# Shaping a minibinder for a fungal protein

The target is a polysaccharide biosynthesis domain-containing protein from Glomeromycetes: MSLPSADELVQLPEIEKQWAVKATHHADIYFKLITSIDGKTLHLTPIDDEIYEDFKKSFPDFAVDVINEDVMKSDEGKISWREWIMKYEKKVNDYNFGTLLRKNASSDYTEENTILVTRMQFFAIEIARNKQGLNSYLVQKK

The starting binder has 72 residues: QSDFDKLYFIAGQAVEYIWFGEDIDEELAKEFKKKYFKLVKKYKDMSEEEFEEILKELERIFKEMKKSSKKQ

Folding the sequences together gives this model.
Amino acid sequence: MSLPSADELVQLPEIEKQWAVKATHHADIYFKLITSIDGKTLHLTPIDDEIYEDFKKSFPDFAVDVINEDVMKSDEGKISWREWIMKYEKKVNDYNFGTLLRKNASSDYTEENTILVTRMQFFAIEIARNKQGLNSYLVQKK
Amino acid sequence: QSDFDKLYFIAGQAVEYIWFGEDIDEELAKEFKKKYFKLVKKYKDMSEEEFEEILKELERIFKEMKKSSKKQ
């Protein structure tokens, strides 16, 4: 089975549906995908642009290259994330379901470099990482 | 329901407790993530019996986490 080209992936909503239904499968497929295709060309949801702009407005100082888990899980952090996530309850399928996010975008999917997050937290951070080119190096590691 | 439907439900509920709960048992949360990572990493190479065993472990850890925590 060969991976589709970047142009073919842009035209397929299949990634979103798989991420919505099979959390463990989506994490494995997603990492394989970003090592094969430049993340700048990927669509993770039908509304990536809306999510990205809203994320930047809501979390203007949030660094997406290396996640500060303590800040995210602080009392203030959890309140901010909960409010933001609930905005998408009716817009994104499975908006609150769990997946594994790399903490450091420059490191691999290892137990030490992952945290379990909601689907919306994953989209906010990975959409930003992809649009900012932080995942683009993974294509050359293959 | 399929084992993937069960996993999907358990992972969603666990993550809700981790991020929205009060007084979560962080050791249980770490154990859940460790087992979940193992499943994600290894599921293609697992026997059906191994997969079901880890799923039962995830379910057990989630129930203990729910019992020891309060969801907000």

The site centres on target strand residues Gly98, Leu100 and Thr114 to Thr118, bordered by loops bearing Phe97, Tyr109 and Glu111 and helices bearing His25, Lys73 and Arg82. Two binder helices lie against it. All structures and outcomes here are computed, not measured.

## 1. W19S

Would the W19S variant outcompete the starting design for the target?

Prediction: Plausibly not; they look evenly matched, so the start stays. In binder helix 1, Trp19 lies against target Met72, Lys73, Val117 and Gln121 and hydrogen-bonds to the Leu116 backbone. Serine hardly reaches the target, but new contacts from binder Ala11 to target Phe97 and Gly98 may compensate.

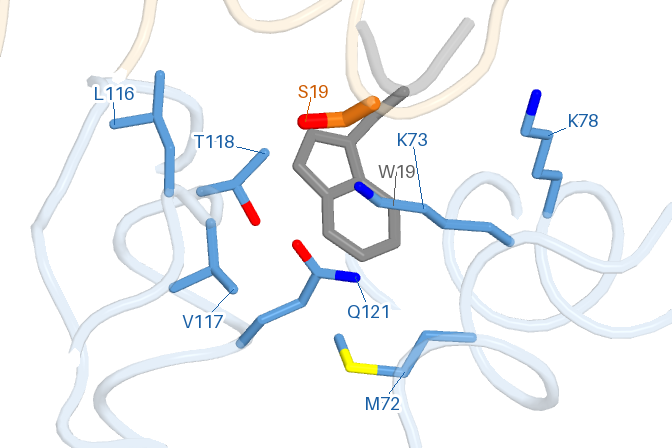
W19S, with the old side chain gray, the new one orange and target residues, including Met72, Lys73 and Leu116, blue. The close-ups each come from a single predicted structure, whose polar contacts are dashed; the text counts only contacts that most of the models share.

## 2. W19E

Does binding go down after W19E?

Prediction: Yes, modelled binding falls, and tryptophan stays. Glutamate trades the ring's contacts for a salt bridge to target Lys73, and the binder shifts. Since serine is tolerated, the likely problem is charge in a partly nonpolar site.

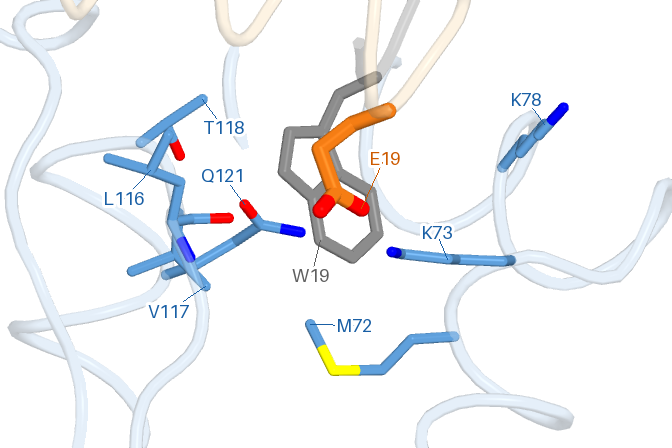
W19E beside target Met72, Lys73 and Val117.

## 3. F37N

Does F37N weaken or strengthen the binder's grip?

Prediction: It greatly weakens the expected grip and is dropped. Phe37, in binder helix 2, nestles among target Leu100, Tyr109, Thr110 and Glu111. Asparagine yields no reliable placement of the binder, suggesting that a small amide cannot replace this aromatic anchor.

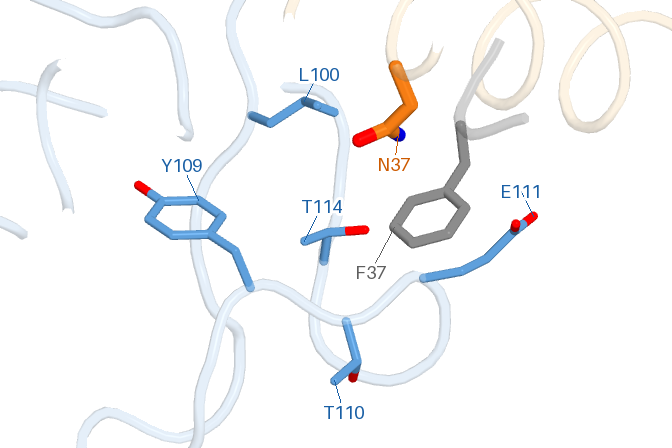
F37N with target Leu100, Tyr109 and Glu111.

## 4. V15I+F37I

Does V15I+F37I hold the target as well as before?

Prediction: No, its computed hold is far poorer, so neither replacement stays. Binder Val15, in helix 1, originally meets target Gly98 and Leu116 to Thr118. Enlarging it while removing the binder's Phe37 ring leaves the binding arrangement uncertain; either change could be responsible.

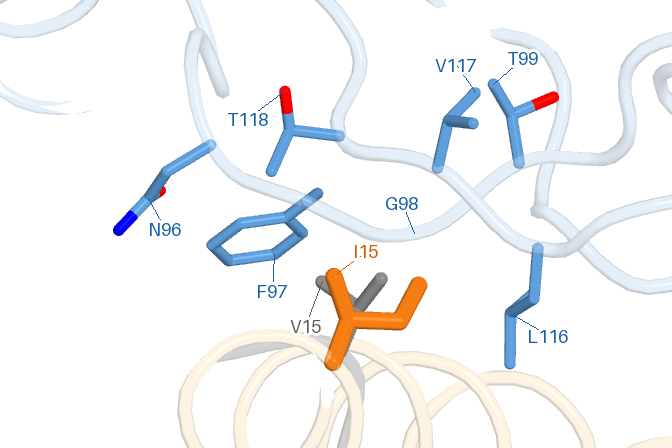
V15I with target Gly98, Leu116, Val117 and Thr118.

## 5. Y36S+Y43N

Would Y36S+Y43N outcompete the best design so far?

Prediction: No, it is expected to lose, and the start stays. In binder helix 2, serine only grazes target Leu100 and Leu116, which Tyr36 covered, while Asn43 loses tyrosine's faint contact with target His25 and Asp28. The binder shifts, possibly because less nonpolar surface steadies it.

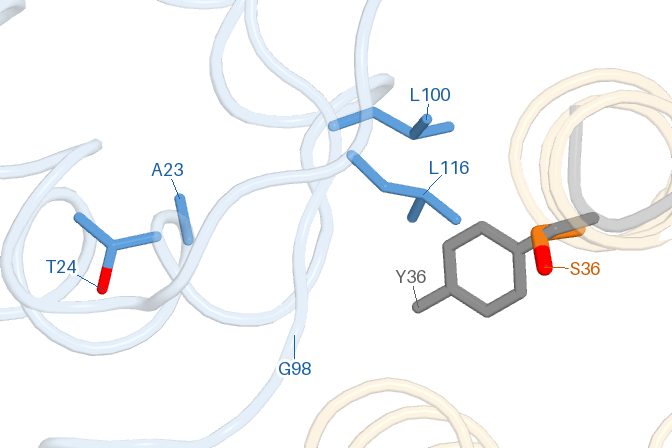
Y36S beside target Leu100 and Leu116.

## 6. G12N

After G12N, does binding decline?

Prediction: No, predicted binding rises, making this the best design so far. Glycine in binder helix 1 scarcely meets the target, whereas asparagine rests against target Phe97 and hydrogen-bonds to the Gly98 backbone. Its short amide seems well matched to that exposed backbone. The binder's own backbone also gains hydrogen bonds to target Arg82.

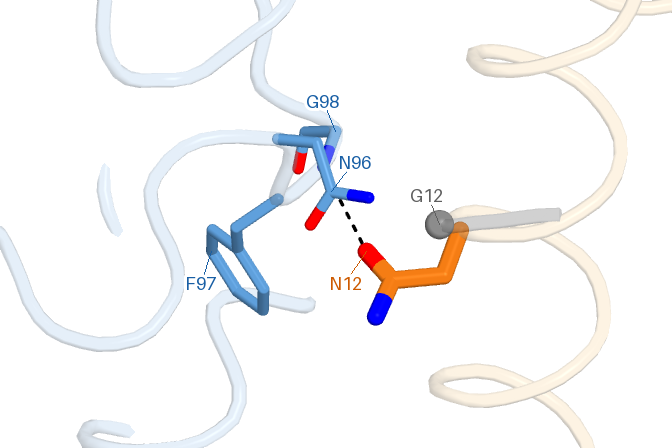
G12N beside target Asn96, Phe97 and Gly98.

## 7. Y36F

Is the grip weaker or stronger with Y36F?

Prediction: Weaker, as modelled, so tyrosine stays. Both rings cover target Leu100 and Leu116, but binder Lys33 loses target Leu116, and binder Lys41 loses its salt bridge to target Asp28. The hydroxyl may help position the helix, although no direct bond shows how.

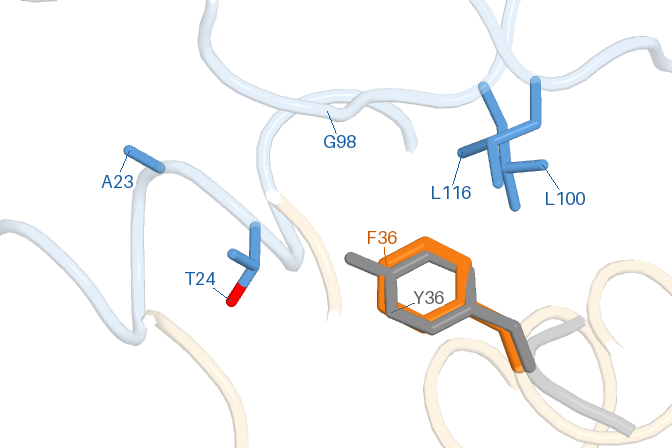
Y36F against target Leu100 and Leu116.

## 8. F37Q

Does F37Q hold on as well as the best design so far?

Prediction: No, its expected hold is much weaker, and it is discarded. Glutamine hydrogen-bonds to target Thr114 and the Tyr109 backbone but gives up packing against Tyr109 through Glu111. Binder Asn12 also loses its hydrogen bond. Polar bonds apparently cannot repay the loss of the ring.

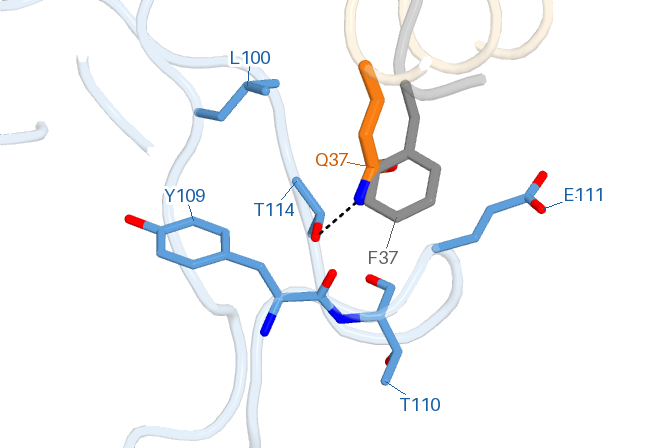
F37Q among target Leu100, Tyr109 and Thr114.

## 9. F4W+K34R

Would F4W+K34R beat the best design so far?

Prediction: Plausibly not; computed binding is about level, and the pair is set aside. Binder position 4, early in helix 1, moves from the target's Trp19 to its His26. In helix 2, binder Arg34 adds a salt bridge to target Glu111, without evident net benefit.

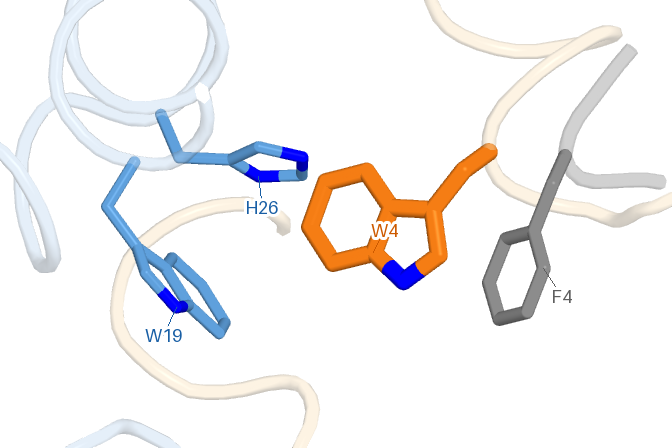
F4W near target Trp19 and His26.

## 10. D5Q+K34Y

Does binding drop with D5Q+K34Y?

Prediction: Yes, predicted binding drops sharply, and neither is kept. Binder position 5 has no lasting target contact either way, and Tyr34 touches target Glu111 as lysine did. Binder Trp19 loses target Ile115, but the contacts hardly explain so large a fall.

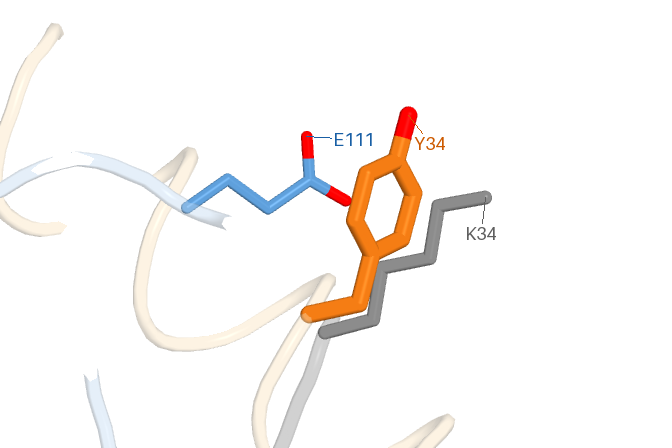
K34Y beside target Glu111.

## 11. L7E+K33S

Does L7E+K33S loosen or tighten the grip?

Prediction: Neither; the modelled grip is essentially unchanged, and the pair is not adopted. Binder Glu7 loses leucine's contact with target Thr24. Binder Ser33 swaps lysine's packing and bonds to target Glu111 and Thr114 for a hydrogen bond to the target's Leu116 backbone. The binder shifts, perhaps offsetting the losses.

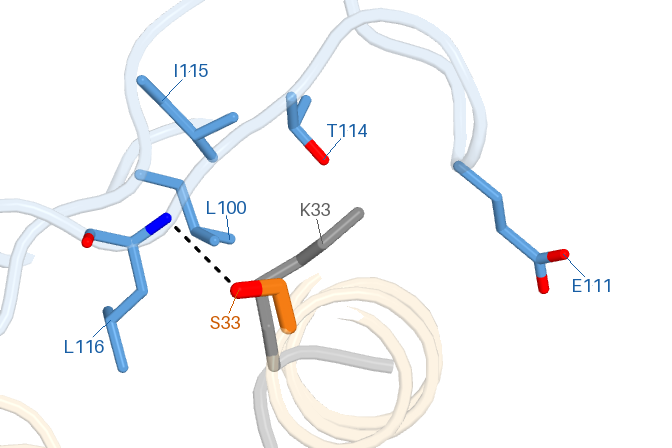
K33S with target Glu111, Thr114 and Leu116.

## 12. F4V+F37T

Does F4V+F37T keep an equally good hold?

Prediction: No, it is expected to hold far less well and is dropped. Binder Val4 touches target Gln18 and Trp19. Binder Thr37 keeps target Leu100 and hydrogen-bonds to Thr114 but no longer covers Tyr109 through Glu111. The missing ring is a likely cause, though not isolated here.

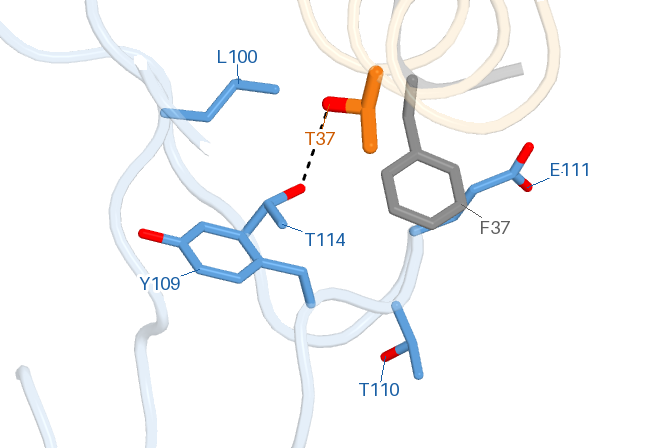
F37T among target Leu100, Tyr109 and Thr114.

## 13. K34R+K38R

Would K34R+K38R outcompete the best design so far?

Prediction: Yes, it is expected to, and both replacements join Asn12. In binder helix 2, Arg34 touches target Glu111 as lysine did, and position 38 still lacks a lasting contact. The benefit may be indirect: binder Lys33 gains packing against target Thr114, and binder Lys44 no longer sits near the like-charged target Lys32.

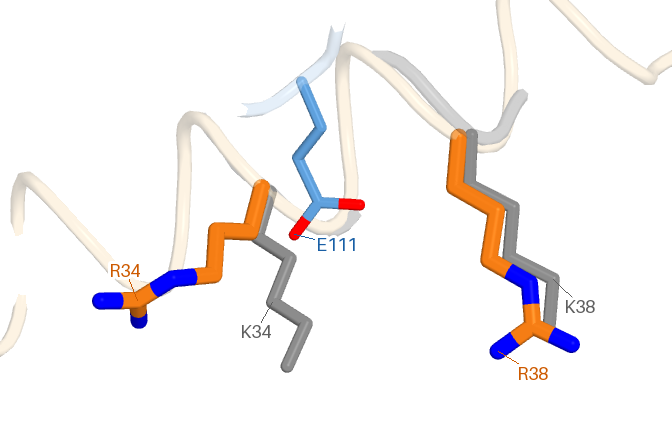
K34R+K38R near target Glu111.

## 14. N12Y+E16H

Does binding go down after N12Y+E16H?

Prediction: Yes, computed binding falls, and the pair is dropped. Binder Tyr12 leans on target Asn96 and Phe97 but lacks asparagine's bond to Gly98, while binder position 16 only brushes target Asn96 either way. The lost bond may matter, but the two effects are not separated.

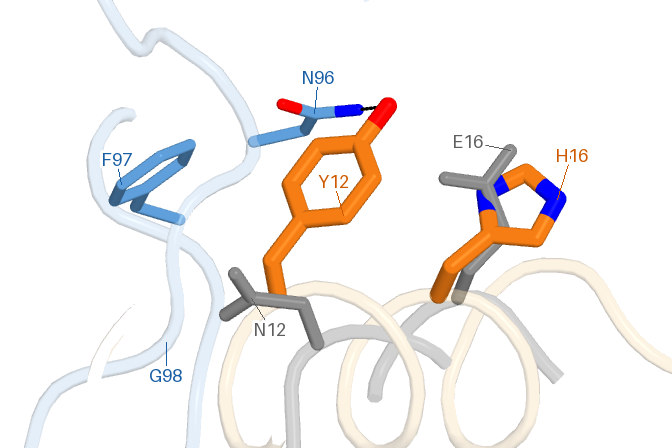
N12Y+E16H beside target Asn96, Phe97 and Gly98.

## 15. Y43I

Does Y43I strengthen or weaken the grip?

Prediction: It weakens the modelled grip greatly, so tyrosine stays. In the best design so far, binder Tyr43 hydrogen-bonds to target His25. Isoleucine merely skims target Thr24, suggesting that this position needs reach and a polar tip.

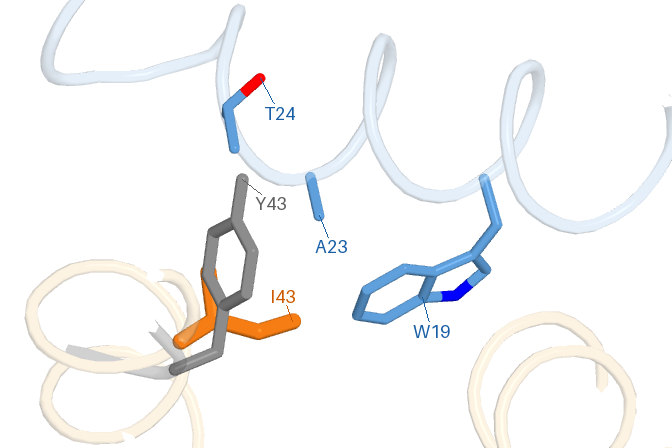
Y43I near target Trp19, Ala23 and Thr24, with the old binder overlaid on the new pose.

## 16. R34E+K41Y

Does R34E+K41Y hold on as well as before?

Prediction: No, its predicted hold is far weaker, and neither stays. Binder Glu34 loses contact with target Glu111, perhaps through repulsion. Binder Tyr41 exchanges lysine's salt bridge to target Asp28 for contacts with Tyr109 through Glu111 and Thr114. The binder shifts, breaking the bridge from its Glu26 to target Lys78.

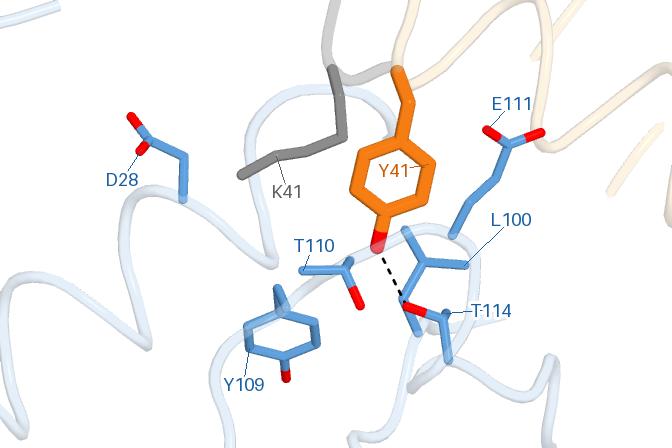
K41Y with target Asp28, Tyr109 and Thr114.

## 17. R34M+Y36F

Would R34M+Y36F win against the best design so far?

Prediction: No, it is expected to lose and is discarded. Binder Met34 still meets target Glu111, and binder Phe36 still covers target Leu100 and Leu116. These contacts explain little, though the result echoes Y36F alone.

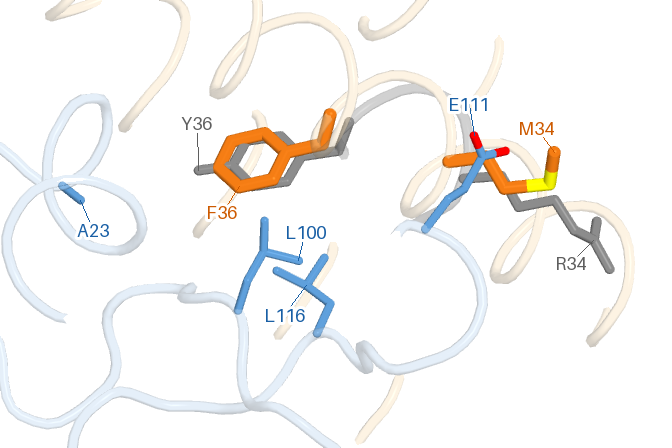
R34M+Y36F beside target Leu100, Glu111 and Leu116.

## 18. F4W+Y8E

After F4W+Y8E, does binding decline?

Prediction: No, modelled binding rises, and both are kept. Binder Phe4 has no lasting contact at this stage, whereas tryptophan rests against target His26 and hydrogen-bonds to it. Binder Glu8 keeps tyrosine's contact with target Phe97 but loses Ala23, and binder Arg38 now reaches target Glu111. Neither replacement can be credited alone.

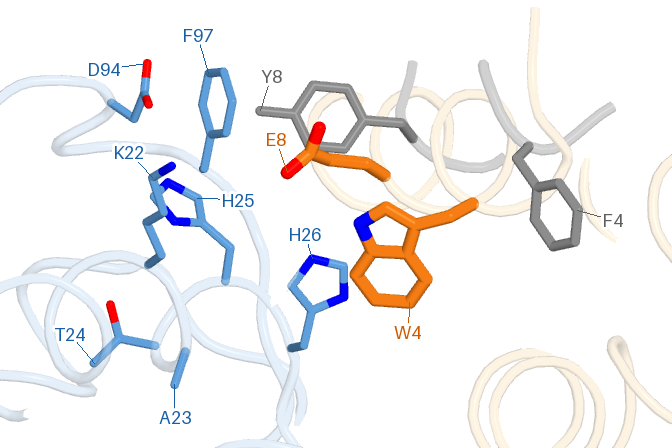
F4W+Y8E near target Ala23, His26 and Phe97.

## What this target wants

The best design overall carries F4W+Y8E+G12N+K34R+K38R and is predicted to bind far better than the start: QSDWDKLEFIANQAVEYIWFGEDIDEELAKEFKRKYFRLVKKYKDMSEEEFEEILKELERIFKEMKKSSKKQ

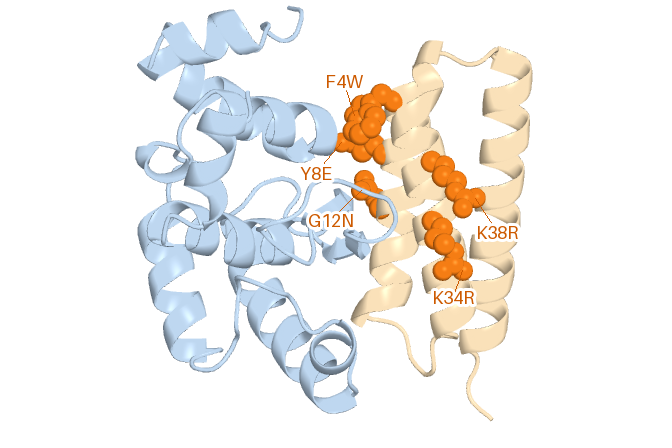
The final complex, with the target pale blue, the binder pale orange and the replaced side chains as orange spheres.

The predictions favor an aromatic Phe37 on the binder, set against target Leu100 and the Tyr109 loop, with binder Val15 and Tyr36 covering the nonpolar strand surface. They also favor well-placed polar groups: binder Asn12 at the target's Gly98 backbone and binder Tyr43 at target His25. Binder Trp4 with Glu8, and Arg34 with Arg38, are supported as pairs. Positive side chains on helix 2 appear to suit target Glu111 and Asp28.

On the binder, the predictions discourage smaller or polar side chains at 37, removing the tyrosine hydroxyl at 36, isoleucine at 43 and glutamate at 19. Extensive contact does not always make a residue essential, since binder Trp19 gives way to serine with little computed change in the starting design.